Interviewer: The target is a UspA domain-containing protein from Selenomonadaceae: MMSAIKKILVPVDGSVGGCKAVDEALFIAEKCDAELDFVYVASNINKDIPSHIVFDRIWEKLSDERKARKHVKSGHIAKSILEVADEQGSDMIVMGSRGLGLLKGVLIGSVSQKVIEEAKIPVMVVK

The starting minibinder is: MPTNKELAESGKPVKYGNIEFVLQPLSEENVVPPYILPDKNIKITIDELVEGLRFIAKQVGQPKPKTLIVPDTKEFREYIR

This is the structural model for those sequences.
Amino acid sequence: MMSAIKKILVPVDGSVGGCKAVDEALFIAEKCDAELDFVYVASNINKDIPSHIVFDRIWEKLSDERKARKHVKSGHIAKSILEVADEQGSDMIVMGSRGLGLLKGVLIGSVSQKVIEEAKIPVMVVK
Amino acid sequence: MPTNKELAESGKPVKYGNIEFVLQPLSEENVVPPYILPDKNIKITIDELVEGLRFIAKQVGQPKPKTLIVPDTKEFREYIR
């Protein structure tokens, strides 16, 4: 009840790596009694999993829906993630090391790398 | 007291309270994501972990908090109380 981590931002895309990040964020939020902000960024590059499917899968896992919010953005993925973090006053970001469009052989995807480089709050990267 | 850069190059853990961080070079810019050494007898809170990440960031003179890479979520959860 005395955690300084009140709000956790979780970028989501429906990938395996994104789903692992959601599971870790749920664990952390339970330990901190923190609120969750899930951010889906629409892309026109590839065939994306629709946002409502991604959110429906997450909402099935929630113990308290009142402590979670959905955000749908479009445009530059890392920029959109960071903008929502600022808007919500997020204390921490939890994200996958890989996502949609990750290049083969790269340990950390370009979106994750840009978020790490530009974030002003702690970032946890789940492999 | 050695800098975190010197410690990362040596491969020696950096301690913060009960947490041991192994700093690793990640890229040419030396963004160093810490890795927690396994010690199943040590339990930490998320707040203590974040404080440790901020401590490491200060040691390397970076204005941003450090990032943690979690390679094994089952092992990670064993450290958290």

All structures and binding changes here are computed predictions, unconfirmed by measurement.

Does the binder variant with K to R at position 66 and L to R at 68 bind more poorly than the start?

Designer: Yes, predicted binding is weaker, with no reliable placement on the target, so the start remains our template. Binder K66 only grazes the target, while L68 makes backbone hydrogen bonds with target V123 and V125. A charged side chain may sit badly beside that hydrophobic strand.

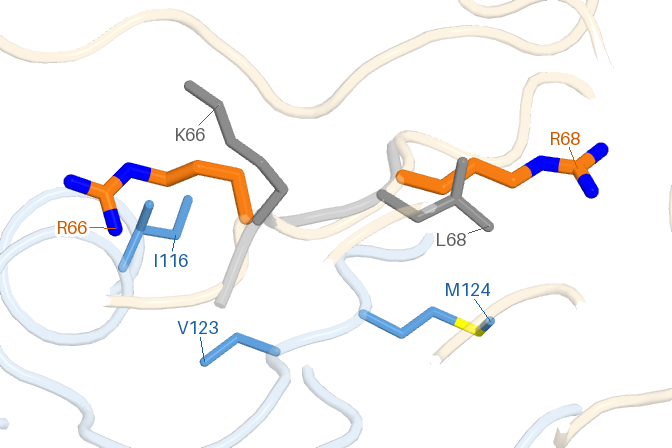
Binder L to R at 68 and K to R at 66, old side chains gray and new orange, with target I116, V123 and M124 in blue. Each close-up shows one of several predicted models, with close polar atoms joined by dashes; the text follows the consensus of the predictions, so the two can differ.

Interviewer: With L to T at position 49, R to E at 54 and L to Y at 68, is binding less or more avid?

Designer: Far less avid, by prediction, and no dependable complex emerges. In the template, binder L49 brushes target M124, R54 rests on target P122, and L68 pairs with the target strand. Lost hydrophobicity, reversed charge or a bulky ring could each be responsible.

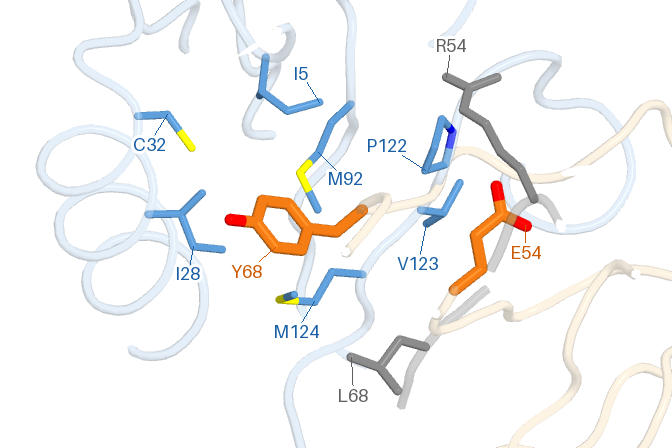
Binder L to Y at 68 and R to E at 54, overlaid on the template's pose, with target P122, V123 and M124.

Interviewer: Judge L to V at position 26, I to Y at 80 and R to H at 81: does binding drop?

Designer: Yes, it is predicted to drop sharply, leaving the docking uncertain. Binder L26 normally meets target I108, and I80 lies against target F27 and K31, which R81 only skims. Valine may be too short, or tyrosine too large.

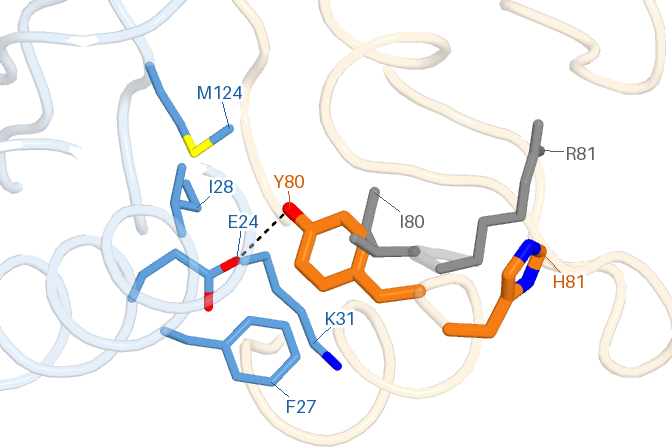
Binder I to Y at 80 and R to H at 81, with target F27 and K31.

Interviewer: What happens with P to A at position 33 and P to K at 71?

Designer: Predicted binding increases, and this becomes the template. Binder position 33 still has no lasting contact, and 71 still just grazes target K127. Elsewhere, binder L26 gains target I116 while P65 loses target K120. Removing prolines may let the backbone settle, but the contacts don't explain the gain.

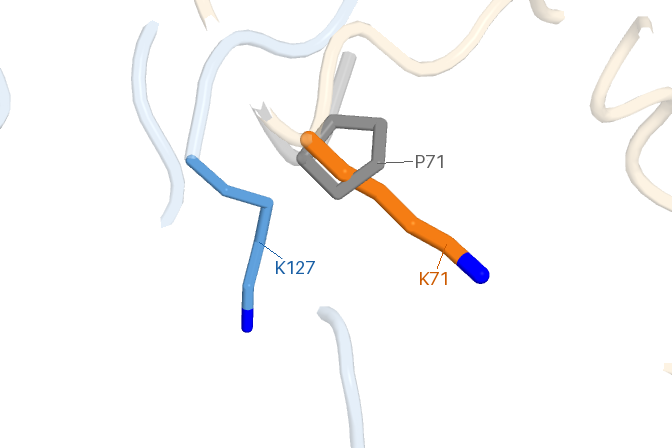
Binder P to K at 71, with target K127.

Interviewer: Take D to T at position 47, V to A at 50 and I to V at 69. Is this a poorer binder than the template?

Designer: Yes, far poorer in the prediction, with no trustworthy arrangement. Binder D47 hydrogen-bonds to target S3 and the backbone of A4, while binder V50 and I69 lean on target I5 and K127 respectively. The substitutions plausibly weaken all these supports together.

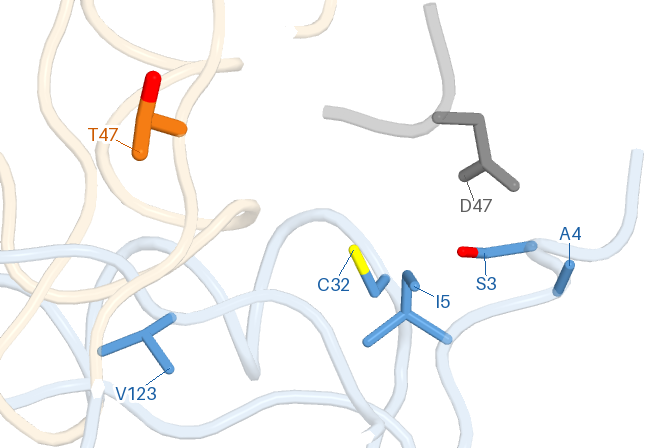
Binder D to T at 47, overlaid on the template's pose, with target S3, A4 and I5.

Interviewer: Does the variant with I to F at position 46 and V to A at 50 bind less or more avidly?

Designer: Much less avidly, as modelled, and its placement is unresolved. Binder I46 fits against target I28 and C32, where a ring may crowd, and alanine may leave a gap beside target I5. Neither effect is isolated.

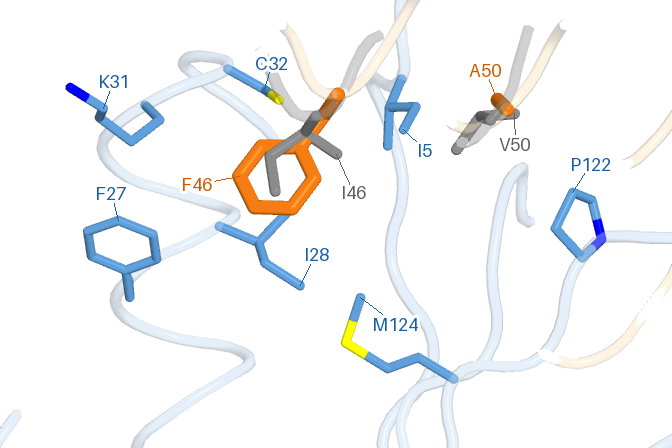
Binder I to F at 46 and V to A at 50, with target I5, I28 and C32.

Interviewer: Consider N to Y at position 30, K to Q at 71 and I to D at 80. Does binding fall?

Designer: Yes, computed binding falls steeply, without a credible complex. Binder positions 30 and 71 have little contact to lose, so I suspect 80. Aspartate would put a charge where isoleucine covers target F27 and K31.

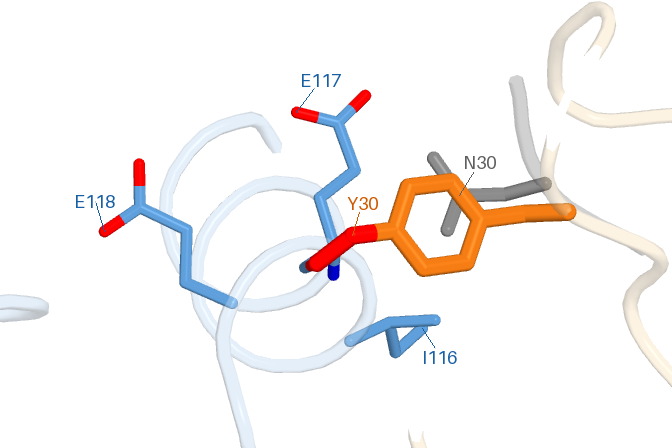
Binder N to Y at 30, with target I116, E117 and E118.

Interviewer: Suppose we introduce E to K at position 20, P to F at 34 and L to P at 37. What happens?

Designer: Binding is predicted to increase, and all three join the template. Binder F34 reaches target V106, a hydrophobic contact proline lacks, while 20 and 37 make no steady contact before or after. Binder K66 also gains a hydrogen bond to the backbone of target I116, and I69 meets target V125. The ring may help, but cannot take sole credit.

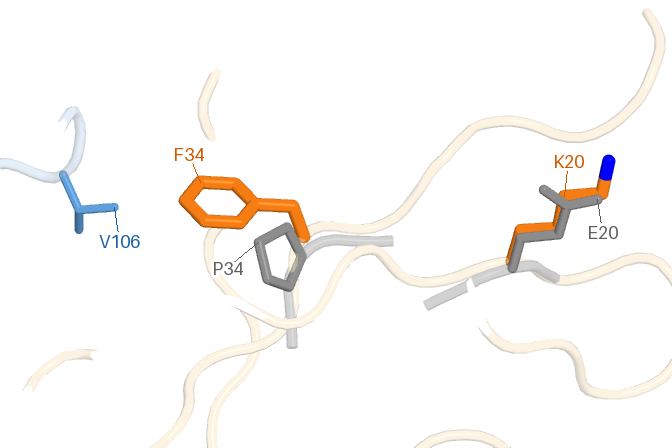
Binder P to F at 34 and E to K at 20, with target V106.

Interviewer: With L to H at position 26, L to D at 68 and F to H at 76, would you say binding is poorer?

Designer: Yes, I expect it to be far poorer, and the binder finds no definite position. Template L26 covers target I108 and I116, L68 pairs with the target strand, and F76 contacts target E24 and M124. These largely nonpolar surfaces probably suit polar replacements badly.

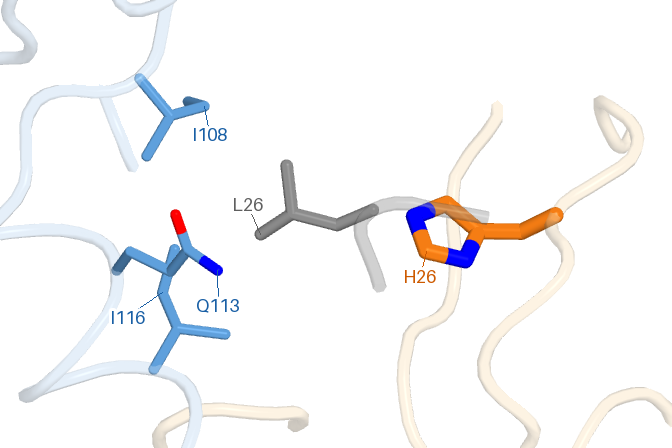
Binder L to H at 26, overlaid on the template's pose, with target I108, Q113 and I116.

Interviewer: For T to V at position 67, K to T at 71 and I to F at 80, is binding less or more avid?

Designer: Less avid, by prediction. Binder 67 keeps target I116 but loses V123, binder 80 keeps target F27 but loses K31, and 71 stays marginal. Binder L68 gains target M124, but binder N30, R54 and K66 lose their contacts with target E117, P122 and I116 respectively. Added hydrophobicity seems no substitute for fit.

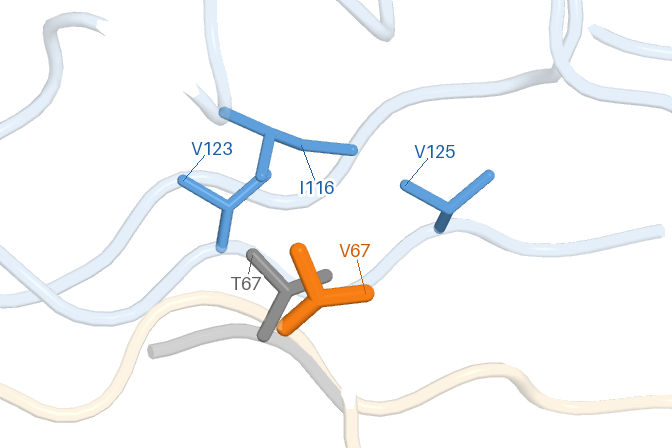
Binder T to V at 67, with target I116, V123 and V125.

Interviewer: Judge D to L at position 47, T to H at 73 and F to R at 76: does binding drop?

Designer: Yes, heavily in the prediction, with no reliable docking. Leucine's side chain cannot replace binder D47's hydrogen bonds near the target's N-terminus. Binder T73 and F76 both touch target E24. Arginine might complement that acid, but would sacrifice the aromatic ring against target M124.

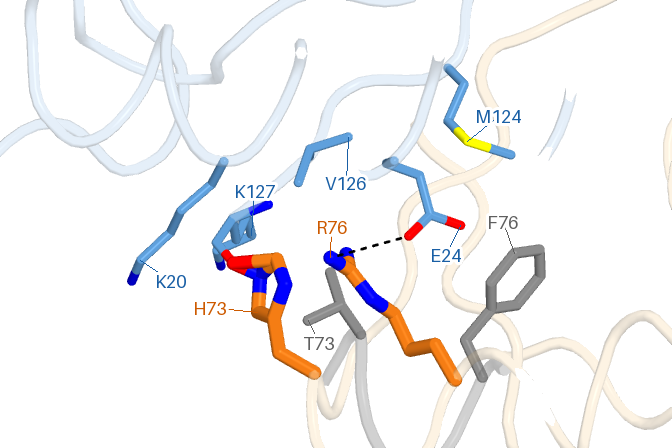
Binder F to R at 76 and T to H at 73, with target E24 and M124.

Interviewer: What follows from T to F at position 67, V to M at 70 and I to W at 80?

Designer: Modelled binding decreases greatly, and the complex is uncertain. Every substitution enlarges a residue already touching the target. Binder V70 lies on target M124 and pairs its backbone with target V125 and K127, so extra bulk may pry the strands apart.

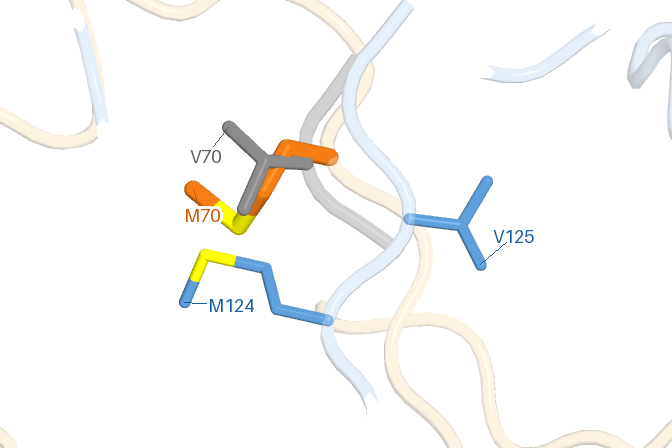
Binder V to M at 70, with target M124 and V125.

Interviewer: Take V to L at position 60, Y to F at 79 and R to D at 81. Does this variant bind more poorly?

Designer: No, it is predicted to bind more strongly, and becomes the template. Binder 60 and 79 still lack steady contacts, and 81 still only skims target K31. Binder P65 gains target P122, while K66 loses hydrogen bonds to the target backbone. Aspartate might suit the nearby lysine, but the contacts offer no clear explanation.

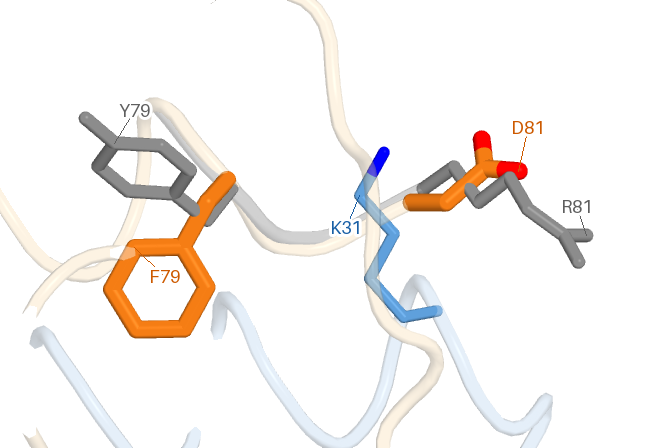
Binder R to D at 81 and Y to F at 79, with target K31.

Interviewer: With S to M at position 27, F to V at 34 and I to H at 69, is binding less or more avid?

Designer: Far less avid, as computed. Binder 27 goes from brushing target E117 to resting on I108. However, V34 lacks the contact F34 now makes with target L107, and H69 keeps target V125 but loses K127. The losses apparently outweigh the gain.

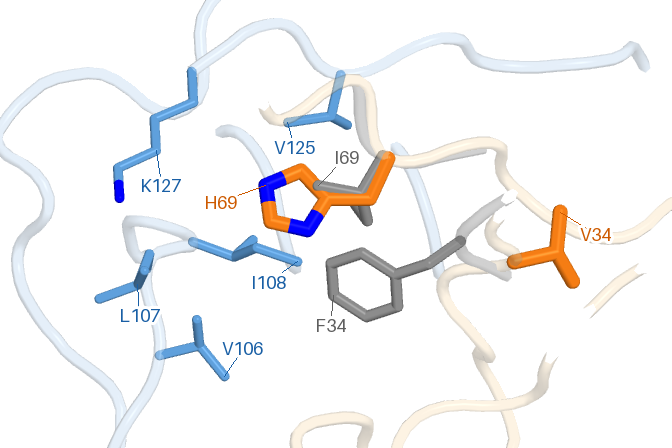
Binder I to H at 69 and F to V at 34, with target L107, V125 and K127.

Interviewer: Assess I to T at position 46 and L to F at 49. Does binding fall?

Designer: Yes, predicted binding falls a long way, with no convincing placement. Threonine offers target I28 and C32 less nonpolar surface than isoleucine does. Binder L49 hardly reaches target M124, so a ring there might disturb either the interface or the binder's own fold.

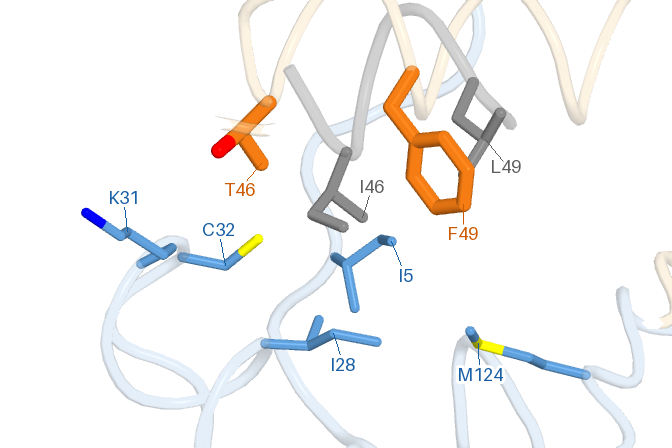
Binder I to T at 46 and L to F at 49, with target I28, C32 and M124.

Interviewer: What happens with F to V at position 34, K to L at 66 and D to R at 81?

Designer: Predicted binding stays about level, and the template is kept. Binder 34 loses target L107 and L26 loses target I108, while 66 and 81 remain peripheral. Binder K64 gains hydrogen bonds to the target backbone at I116 and A119, and L68 meets target M124, perhaps compensating. Since valine at 34 is tolerated here, the earlier large drop with it may owe more to M27 or H69.

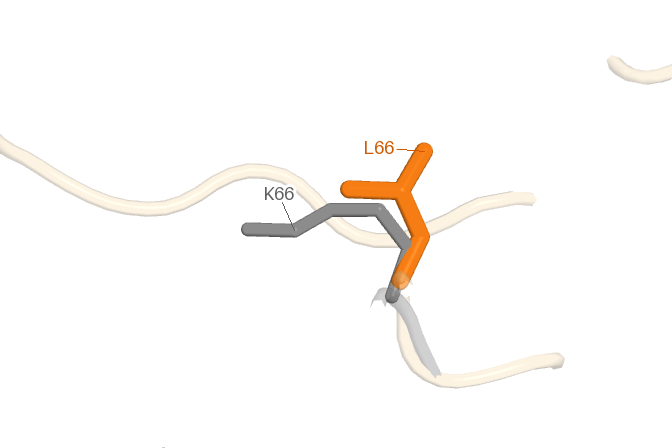
Binder K to L at 66, with no target residue close enough to be drawn.

Interviewer: Consider V to S at position 50, K to R at 66 and I to R at 69. Is binding poorer?

Designer: Yes, far poorer by prediction, and the binding geometry is unresolved. Binder V50 sits against target I5 and P122, and I69 against target V125 and K127, whereas K66 scarcely touches. Serine probably weakens the first patch, and arginine at 69 may be repelled by target K127.

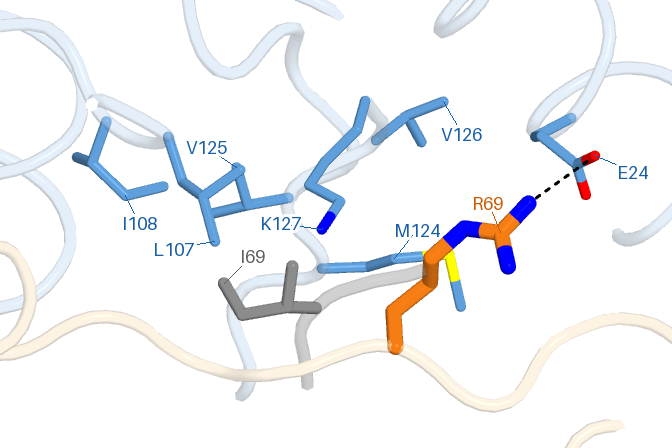
Binder I to R at 69, with target V125 and K127.

Interviewer: Does the variant with F to H at position 34 and R to V at 54 bind less or more avidly?

Designer: Much less avidly, as modelled. Binder 34 loses target L107, and binder 54 loses target P122. Valine may lack the reach of arginine's long aliphatic stem, although histidine could share the blame.

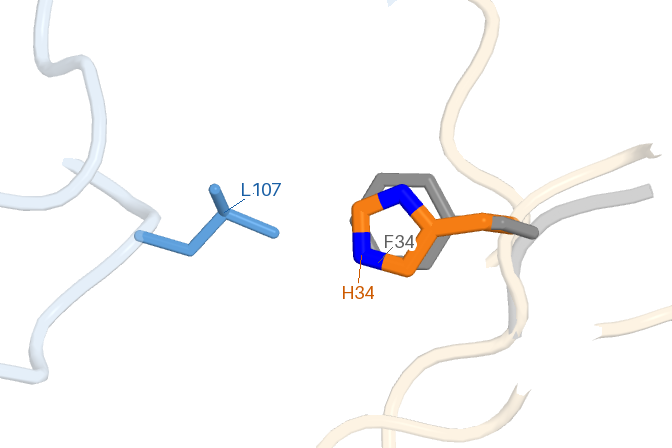
Binder F to H at 34, with target L107.

Interviewer: Which design is best overall?

Designer: The last template, predicted to bind far better than the start. It carries E to K at 20, P to A at 33, P to F at 34, L to P at 37, V to L at 60, P to K at 71, Y to F at 79 and R to D at 81, and its interface is confidently modelled.

Its sequence is: MPTNKELAESGKPVKYGNIKFVLQPLSEENVVAFYIPPDKNIKITIDELVEGLRFIAKQLGQPKPKTLIVKDTKEFREFID

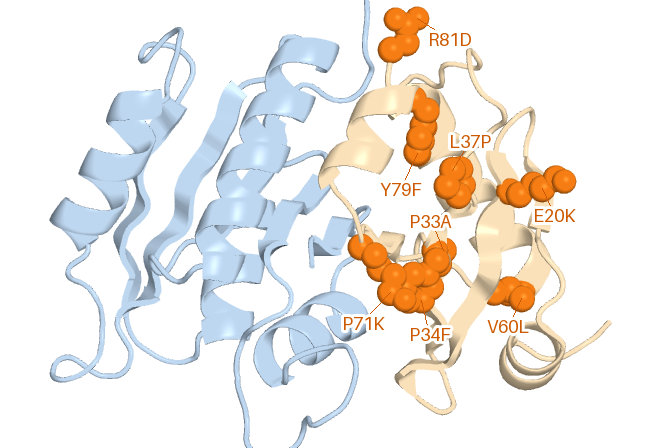
The whole final complex, target pale blue and binder pale orange, with side chains that differ from the start as orange spheres.

Interviewer: What does this target want from a binder?

Designer: The predictions favor a binder strand whose L68 and V70 pair backbones with target V123, V125 and K127. Compact, uncharged side chains support it: binder T67 on target I116 and V123, I69 on target V125 and K127, and V70 on target M124.

Around that strand, they favor closely fitted hydrophobic residues: binder L26 on target I108 and I116, I46 on target I28 and C32, V50 on target I5 and P122, F76 on target M124, and I80 on target F27. Binder F34 adds target L107, though it appears replaceable. The best design also keeps binder D47 hydrogen-bonded to target S3 and A4, the long R54 against target P122, and R77 in a salt bridge with target E24.

The predicted gains come from substitutions at positions with little or no prior contact. Because substitutions come in groups, individual preferences remain inferences, but the predictions favor preserving the central contacts and avoiding added charge, polarity, bulk or gaps at the hydrophobic ones.